# Designing a minibinder against a Pseudomonas DUF7079 protein

A methionine sits in a loop of our target, a DUF7079 domain-containing protein from Pseudomonas, offering a flexible, oily side chain. The surrounding site includes a second, acidic loop and a helix bearing both charges. Facing it is a 65-residue, three-helix binder. Every structure here is a computer model, and every outcome is predicted from those models rather than measured.

Target: MDLVDANRVQVWQALSELFLDTEMGDTTYEWVAQRISQSGYTLQQLQSILWNEVYPVLQGNLKSMVGEWAGWTDEFLVEHIVVREYAATAPHNSRIGEEINRCWEQIVVRLAPR

Starting binder: QSLEEFLEYLEERSEASLRRRLRILALFIEAADEGEDMDEEDREVARQARRYYPYYERYYRRFQQ

Computed backbone of the complex, before any changes:
Amino acid sequence: MDLVDANRVQVWQALSELFLDTEMGDTTYEWVAQRISQSGYTLQQLQSILWNEVYPVLQGNLKSMVGEWAGWTDEFLVEHIVVREYAATAPHNSRIGEEINRCWEQIVVRLAPR
Amino acid sequence: QSLEEFLEYLEERSEASLRRRLRILALFIEAADEGEDMDEEDREVARQARRYYPYYERYYRRFQQ
């Protein structure tokens, strides 16, 4: 639980929304996009964080027959997610990976092109 | 988790939660039906999805009336 940048935890929280056992609507996509655009990370860094840090920890929530739908605490995310070196990434070749990528594309279209 | 506890859980779920759950379960069932290569973990998810799908569908239908 040491030395995790608060900015990184904020990104983890925002990206965790893609893994909740509830359908995302426009308002949620906009909220997530706003939070990650305020992070200072590049799109490539955000993709690396999603696929290499958040996805491995949270993808199982969607494979469970009863999943978390209200969210995870900062403490849970900090305890379970590991900061990784940035890497070029592609969506995982699985049904959950495809579903997460579908949600991610909705967020990307809402990111400000500046 | 007993069946009774699971049905109580379903009664409390929103339409959005049930809709996403049904879509996810269907993805695994369809993958298995289409003969996609799946590791053992995902095959087990598909087996469980078949068991749970009718319950989720029953409760979701409450919102379609």
């Amino acid at each position: 639980m040491d030395l995790v940048d608060a900015n990184r935890v904020q990104v983890w929280q925002a990206l965790s929304e893609l893994f909740l056992d509830t359908e995302m609507g426009d308002t949620t996509y906009e909220w997530v996009a706003q939070r990650i655009s305020q992070s200072g990370y590049t799109l490539q860094q955000l993709q690396s964080i999603l696929w290499n840090e958040v996805y491995p920890v949270l993808q199982g929530n969607l494979k469970s027959m009863v999943g978390e739908w209200a969210g995870w605490t900062d403490e849970f995310l900090v305890e379970h997610i590991v900061v990784r070196e940035y890497a070029a990434t592609a969506p995982h070749n699985s049904r959950i990976g495809e579903e997460i990528n579908r949600c991610w594309e909705q967020i990307v279209v809402r990111l400000a092109p500046r | 988790q007993s069946l009774e506890e699971f049905l109580e859980y379903l009664e409390e779920r929103s339409e959005a939660s049930l809709r996403r759950r049904l879509r996810i379960l269907a993805l695994f069932i369809e993958a298995a039906d289409e003969g996609e290569d799946m590791d053992e973990e995902d095959r087990e998810v598909a087996r469980q999805a078949r068991r749970y799908y009718p319950y989720y569908e029953r409760y979701y239908r409450r919102f379609q009336q």

Each mutant is made from the best design so far and compared with it. All substitutions are in the binder.

## The Met65 loop and the Arg95 edge

If we introduce Q48E, should we expect the binder to improve?

Result: No, expect no meaningful change. In the binder's third helix, glutamate rests against the target's Met65 just as glutamine does, so the added charge seems unimportant. Gln48 stays.

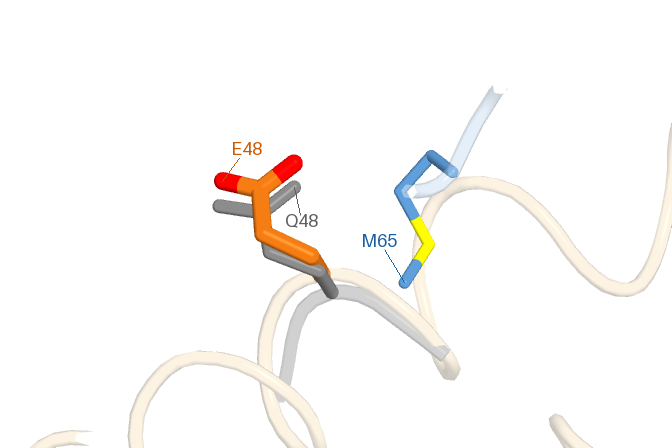
Q48E beside the target's Met65, with the old side chain gray, the new one orange and target residues blue. The close-ups each come from a single predicted structure, whose polar contacts are dashed; the description keeps to bonds found in a majority of the models.

Can you tell whether Y56F improves affinity for the target?

Result: Yes, predicted affinity improves. Tyr56, in the third helix, hydrogen-bonds to the backbone of the target's Met65, whereas phenylalanine packs against that residue. The binder's Tyr9 also gains hydrogen bonds to the target's Asp21 and Gly67 backbone. Nonpolar contact may suit this spot better than a hydroxyl does. We keep Y56F.

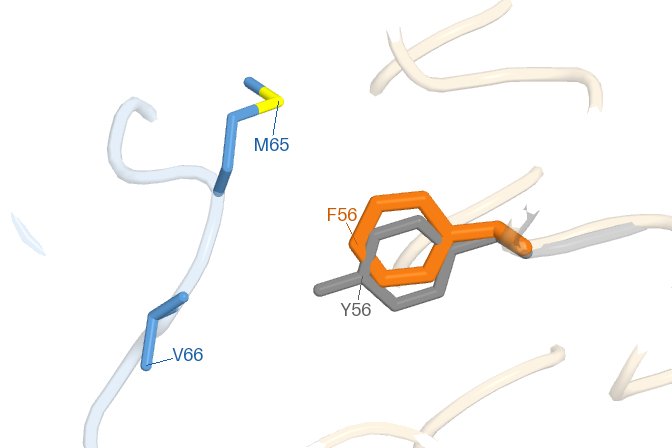
Y56F with the target's Met65 and Val66.

If we swap in E34N, does the binder hold on any differently?

Result: Not really; the modelled hold is about the same. Glu34, in the second helix, forms a salt bridge with the target's Arg95, which the shorter, neutral asparagine only grazes. That bridge appears dispensable, but with nothing gained, Glu34 remains.

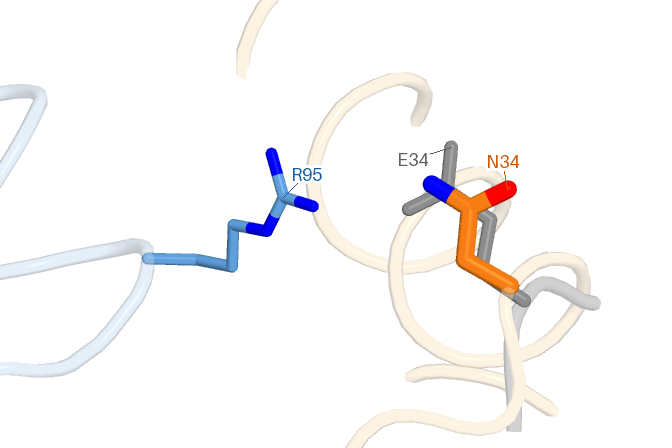
E34N near the target's Arg95.

Should we expect a better binder from A26S?

Result: No, expect much the same. Neither alanine nor serine at this second-helix position makes lasting contact with the target. The binder's Ile24 loses its packing against the target's Leu62, at no evident cost. We retain Ala26.

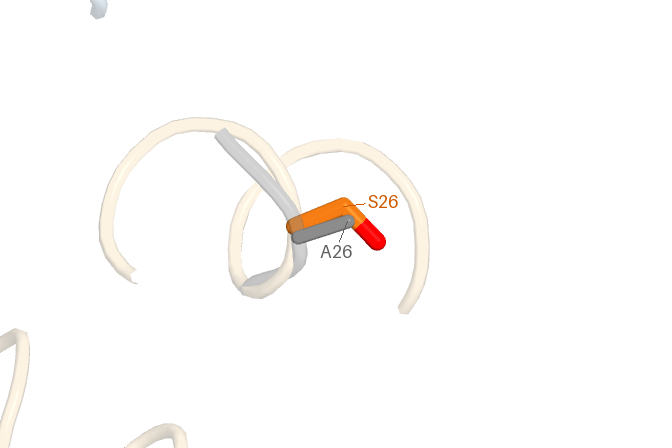
A26S, with no target residue close enough to be drawn.

Does Q48E improve affinity now that Phe56 is in place?

Result: No, predicted affinity is steady. Either side chain again lies against the target's Met65, and we stay with glutamine.

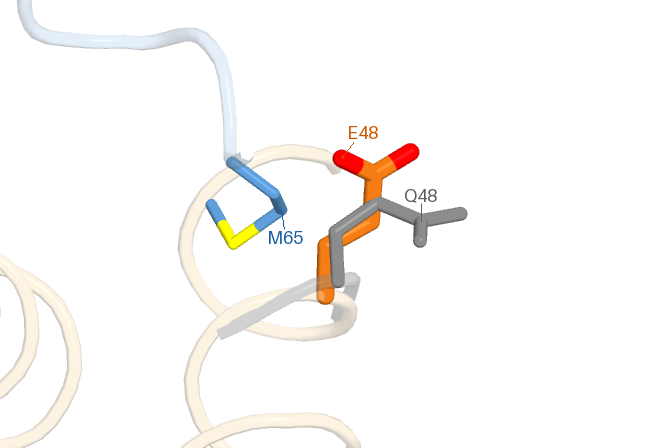
Q48E alongside the target's Met65.

If we swap in A31V, E34A and Q48N together, does the hold change?

Result: Yes, the binder is predicted to hold far less well. Val31, in the second helix, contacts the target's Arg95 as alanine does, while Ala34 gives up the salt bridge to it. Asn48 still meets the target's Met65. Since E34N tolerates losing that bridge, these contacts do not readily explain the drop, and we cannot blame any single substitution. The mutant is discarded.

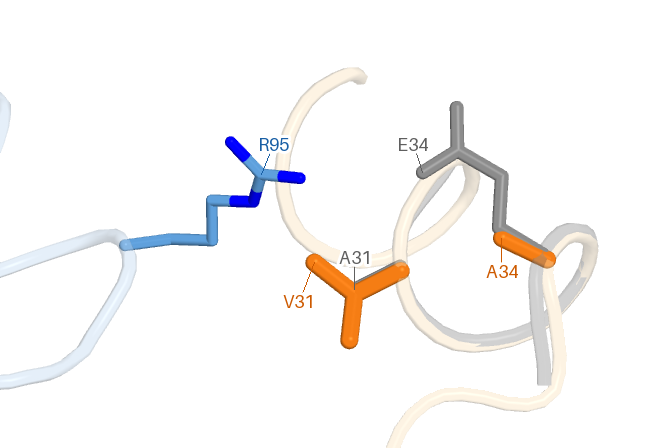
A31V and E34A with the target's Arg95.

## Between Asp21 and Met65

If we introduce R21K, should we expect an improvement?

Result: Yes, improvement is expected. From the second helix, both arginine and lysine form a salt bridge with the target's Asp21 and hydrogen-bond to the backbone of its Leu62 and Ser64. The binder's Tyr9 actually loses its bond to that aspartate, so the contacts leave the gain unexplained. Lys21 is carried forward.

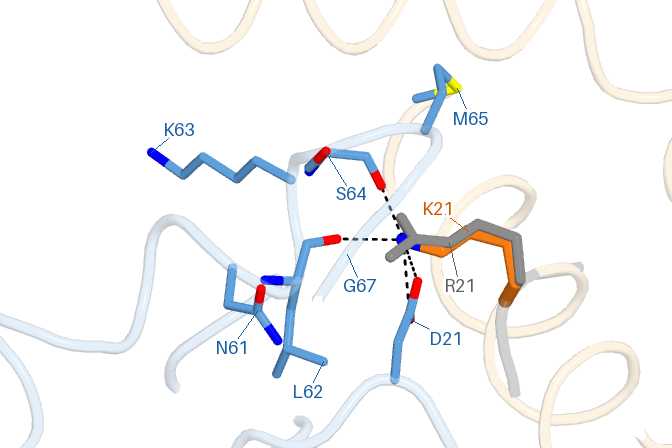
R21K with the target's Asp21, Leu62, Ser64 and neighboring residues.

Can you tell whether F56Y improves affinity?

Result: No, predicted affinity drops. Restoring the hydroxyl trades packing on the target's Met65 for the earlier backbone hydrogen bond, and the binder's Glu30 loses a salt bridge to the target's Arg95. Both directions of this exchange favor phenylalanine, suggesting that packing is worth more here. Phe56 stays.

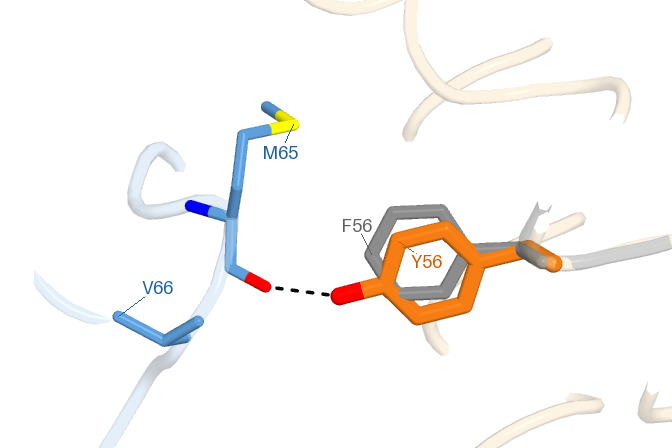
F56Y beside the target's Met65 and Val66.

If we swap in A49Y, does the binder hold on differently?

Result: Yes, its computed hold is much weaker. Ala49, in the third helix, scarcely reaches the target's Met65. Tyrosine packs against the target's Lys63 and Met65 and hydrogen-bonds to the Leu62 and Lys63 backbone. The binder's Phe6 also reaches that methionine, but its Leu25 and Gln48 lose contact with it, and its Lys21 loses the bond to the target's Leu62. The bulky ring probably crowds out a good existing fit. We retain alanine.

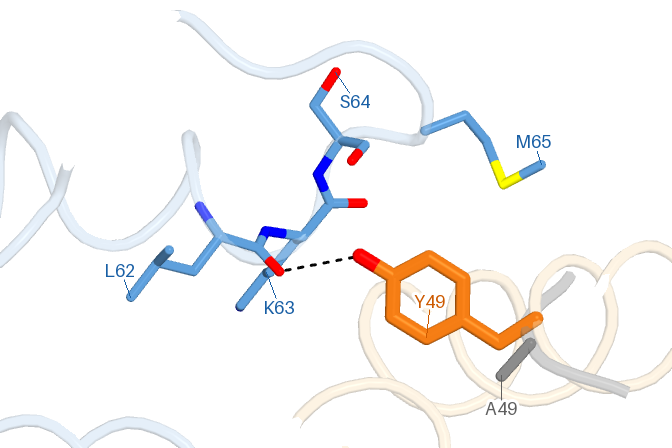
A49Y with the target's Leu62, Lys63, Ser64 and Met65.

Should we expect S17V to make a better binder?

Result: Yes, expect an improvement. Ser17, in the second helix, hydrogen-bonds to the backbone of the target's Asp21 and touches its Thr22. Valine gives up the bond but packs against the target's Asp21, Thr22 and Trp69. Covering more surface with a small nonpolar branch plausibly outweighs the lost bond. We adopt S17V.

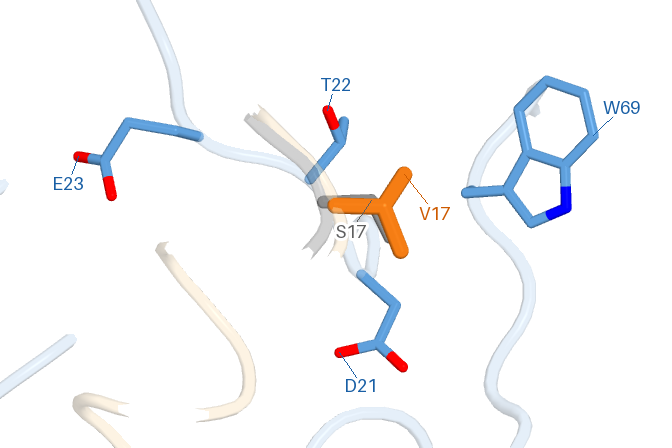
S17V with the target's Asp21, Thr22, Glu23 and Trp69.

## The flanks and center of the site

Do F6V, E36L and Y52F together improve affinity?

Result: No, predicted affinity is about level. Phe6, in the first helix, packs on the target's Val66, while valine only brushes Val66 and Met65. Leu36, in a binder loop, gives up a salt bridge to the target's Arg95, and Phe52, in the third helix, keeps tyrosine's contact with the target's Met65.

Elsewhere, the binder's Gln1 settles against the target's Met65 and Val66, while its Leu27 and Phe28 lose packing on the target's Arg95 and Lys63, respectively. Gains and losses may cancel, and the mutant is set aside.

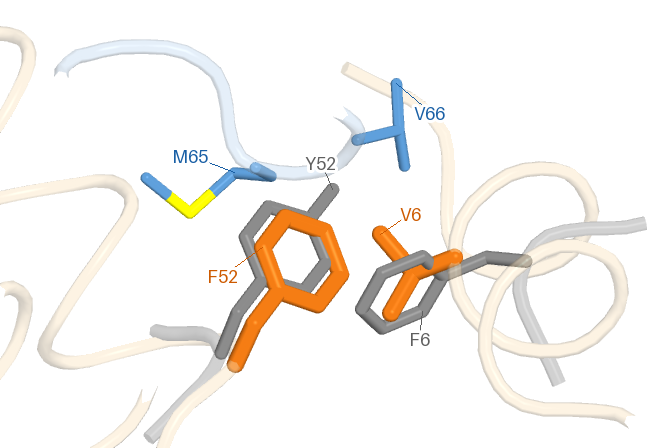
F6V and Y52F with the target's Met65 and Val66.

If we swap in F6V, E12R and L27R, does the hold change?

Result: Yes, the binder is predicted to hold on better. Val6 again makes only slight contact, and Gln1 again meets the target's Met65 and Val66. Loop position 12 has no persistent target contact with either charge.

In the second helix, Arg27 preserves leucine's packing on the target's Arg95 and adds a salt bridge to its Glu98. However, this brings like charges together, and the binder's Glu30 loses its bridge to that arginine. The new pairing is a plausible contributor, but no mutant isolates it. All three substitutions are kept.

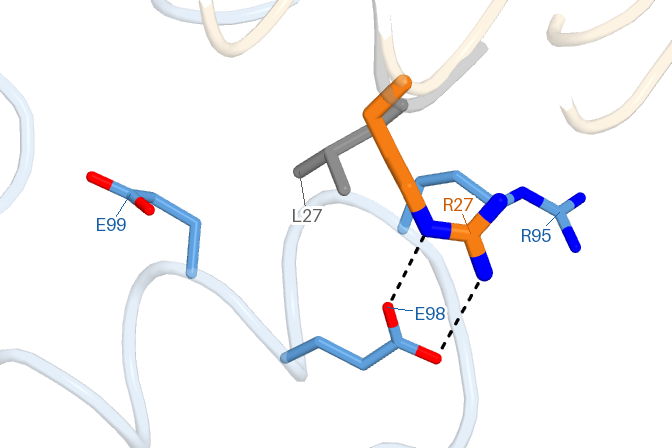
L27R with the target's Arg95, Glu98 and Glu99.

If we introduce Q1V, should we expect an improvement?

Result: No, expect little difference. At the binder's N-terminus, valine lies against the target's Met65 and Val66 as glutamine does, so polarity seems to matter little here. Gln1 remains.

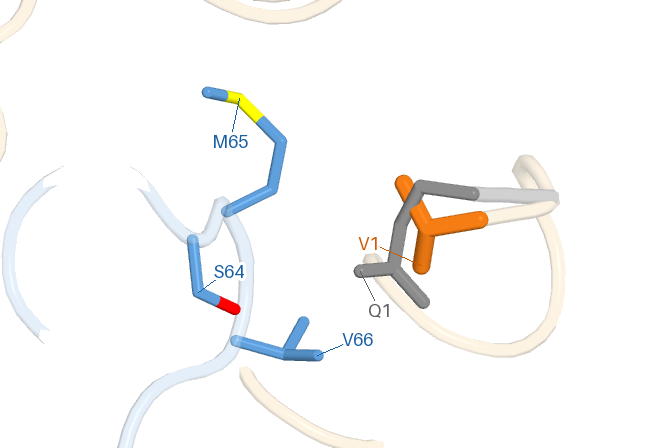
Q1V with the target's Ser64, Met65 and Val66.

Can you tell whether F56W improves affinity?

Result: No, predicted affinity falls. Although larger, tryptophan hardly touches the target's Met65, against which phenylalanine packs. Among other shifts, the binder's Arg20 comes near the like-charged Arg102 of the target. As with tyrosine, losing the ring's packing is a likely cause. We keep Phe56.

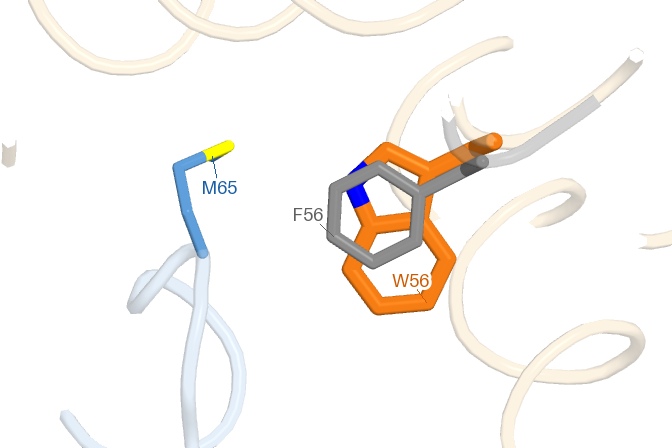
F56W near the target's Met65.

If we swap in R13I, does the binder hold on any differently?

Result: Not really; the predicted hold is unchanged. From the loop after the first helix, both arginine and isoleucine lean on the target's Trp69, suggesting that this contact needs no charge. Arg13 stays.

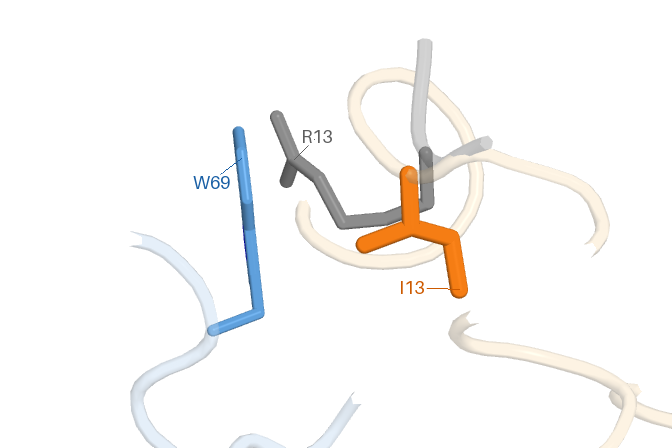
R13I beside the target's Trp69.

Should we expect a better binder from I24L?

Result: No, expect no meaningful change. In the second helix, both isomers pack against the target's Leu62 and Glu99, so the position of the branch appears unimportant. Ile24 is retained.

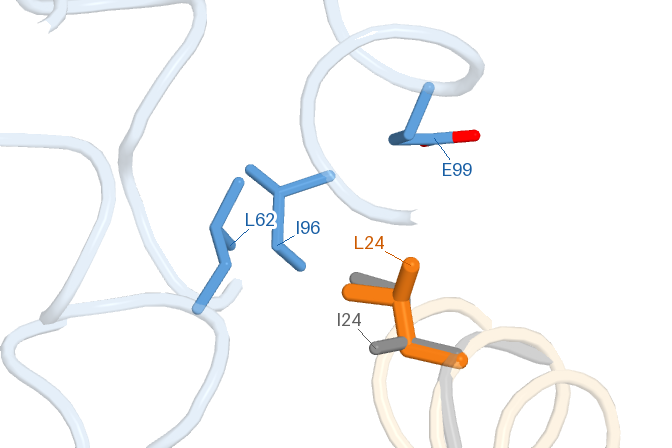
I24L with the target's Leu62, Ile96 and Glu99.

## The whole interface

The best design overall carries F6V, E12R, S17V, R21K, L27R and Y56F. It is predicted to bind far better than the starting design, and its interface is modelled with confidence.

Final binder: QSLEEVLEYLERRSEAVLRRKLRILARFIEAADEGEDMDEEDREVARQARRYYPYFERYYRRFQQ

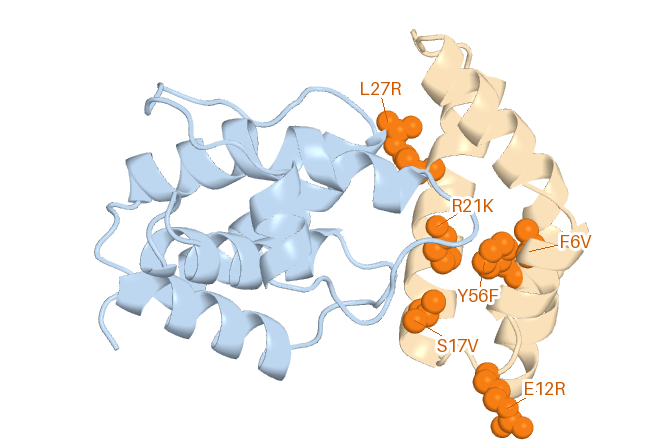
The final complex, with the target pale blue, the binder pale orange and side chains that differ from the start as orange spheres.

So what does this target want? The predictions favor close packing around its Met65, supplied by binder positions 25, 48, 52 and 56, with phenylalanine at 56 and a small residue at 49. They also favor valine over serine at binder position 17, against the target's Asp21 and Thr22, and an aliphatic side chain at 24, against its Leu62.

The target's acidic residues are met by positive charges: the binder's Lys21, preferred to arginine, pairs with Asp21, its Arg20 with Glu99, and its Arg23 with Glu23 and Glu99. The binder's Arg27 reaches the target's Glu98, though its own benefit is uncertain. In turn, the binder's Glu36, Glu41 and Asp42 pair with the target's Arg95 or Lys63. Positions 20, 23, 25, 41 and 42 are never varied, so their roles rest on modelled contacts alone.

The predictions argue against tyrosine at 49, tyrosine or tryptophan at 56, and the combination of A31V, E34A and Q48N. Above all, they discourage adding a hydrogen bond or a larger ring at the expense of the packing around the target's Met65.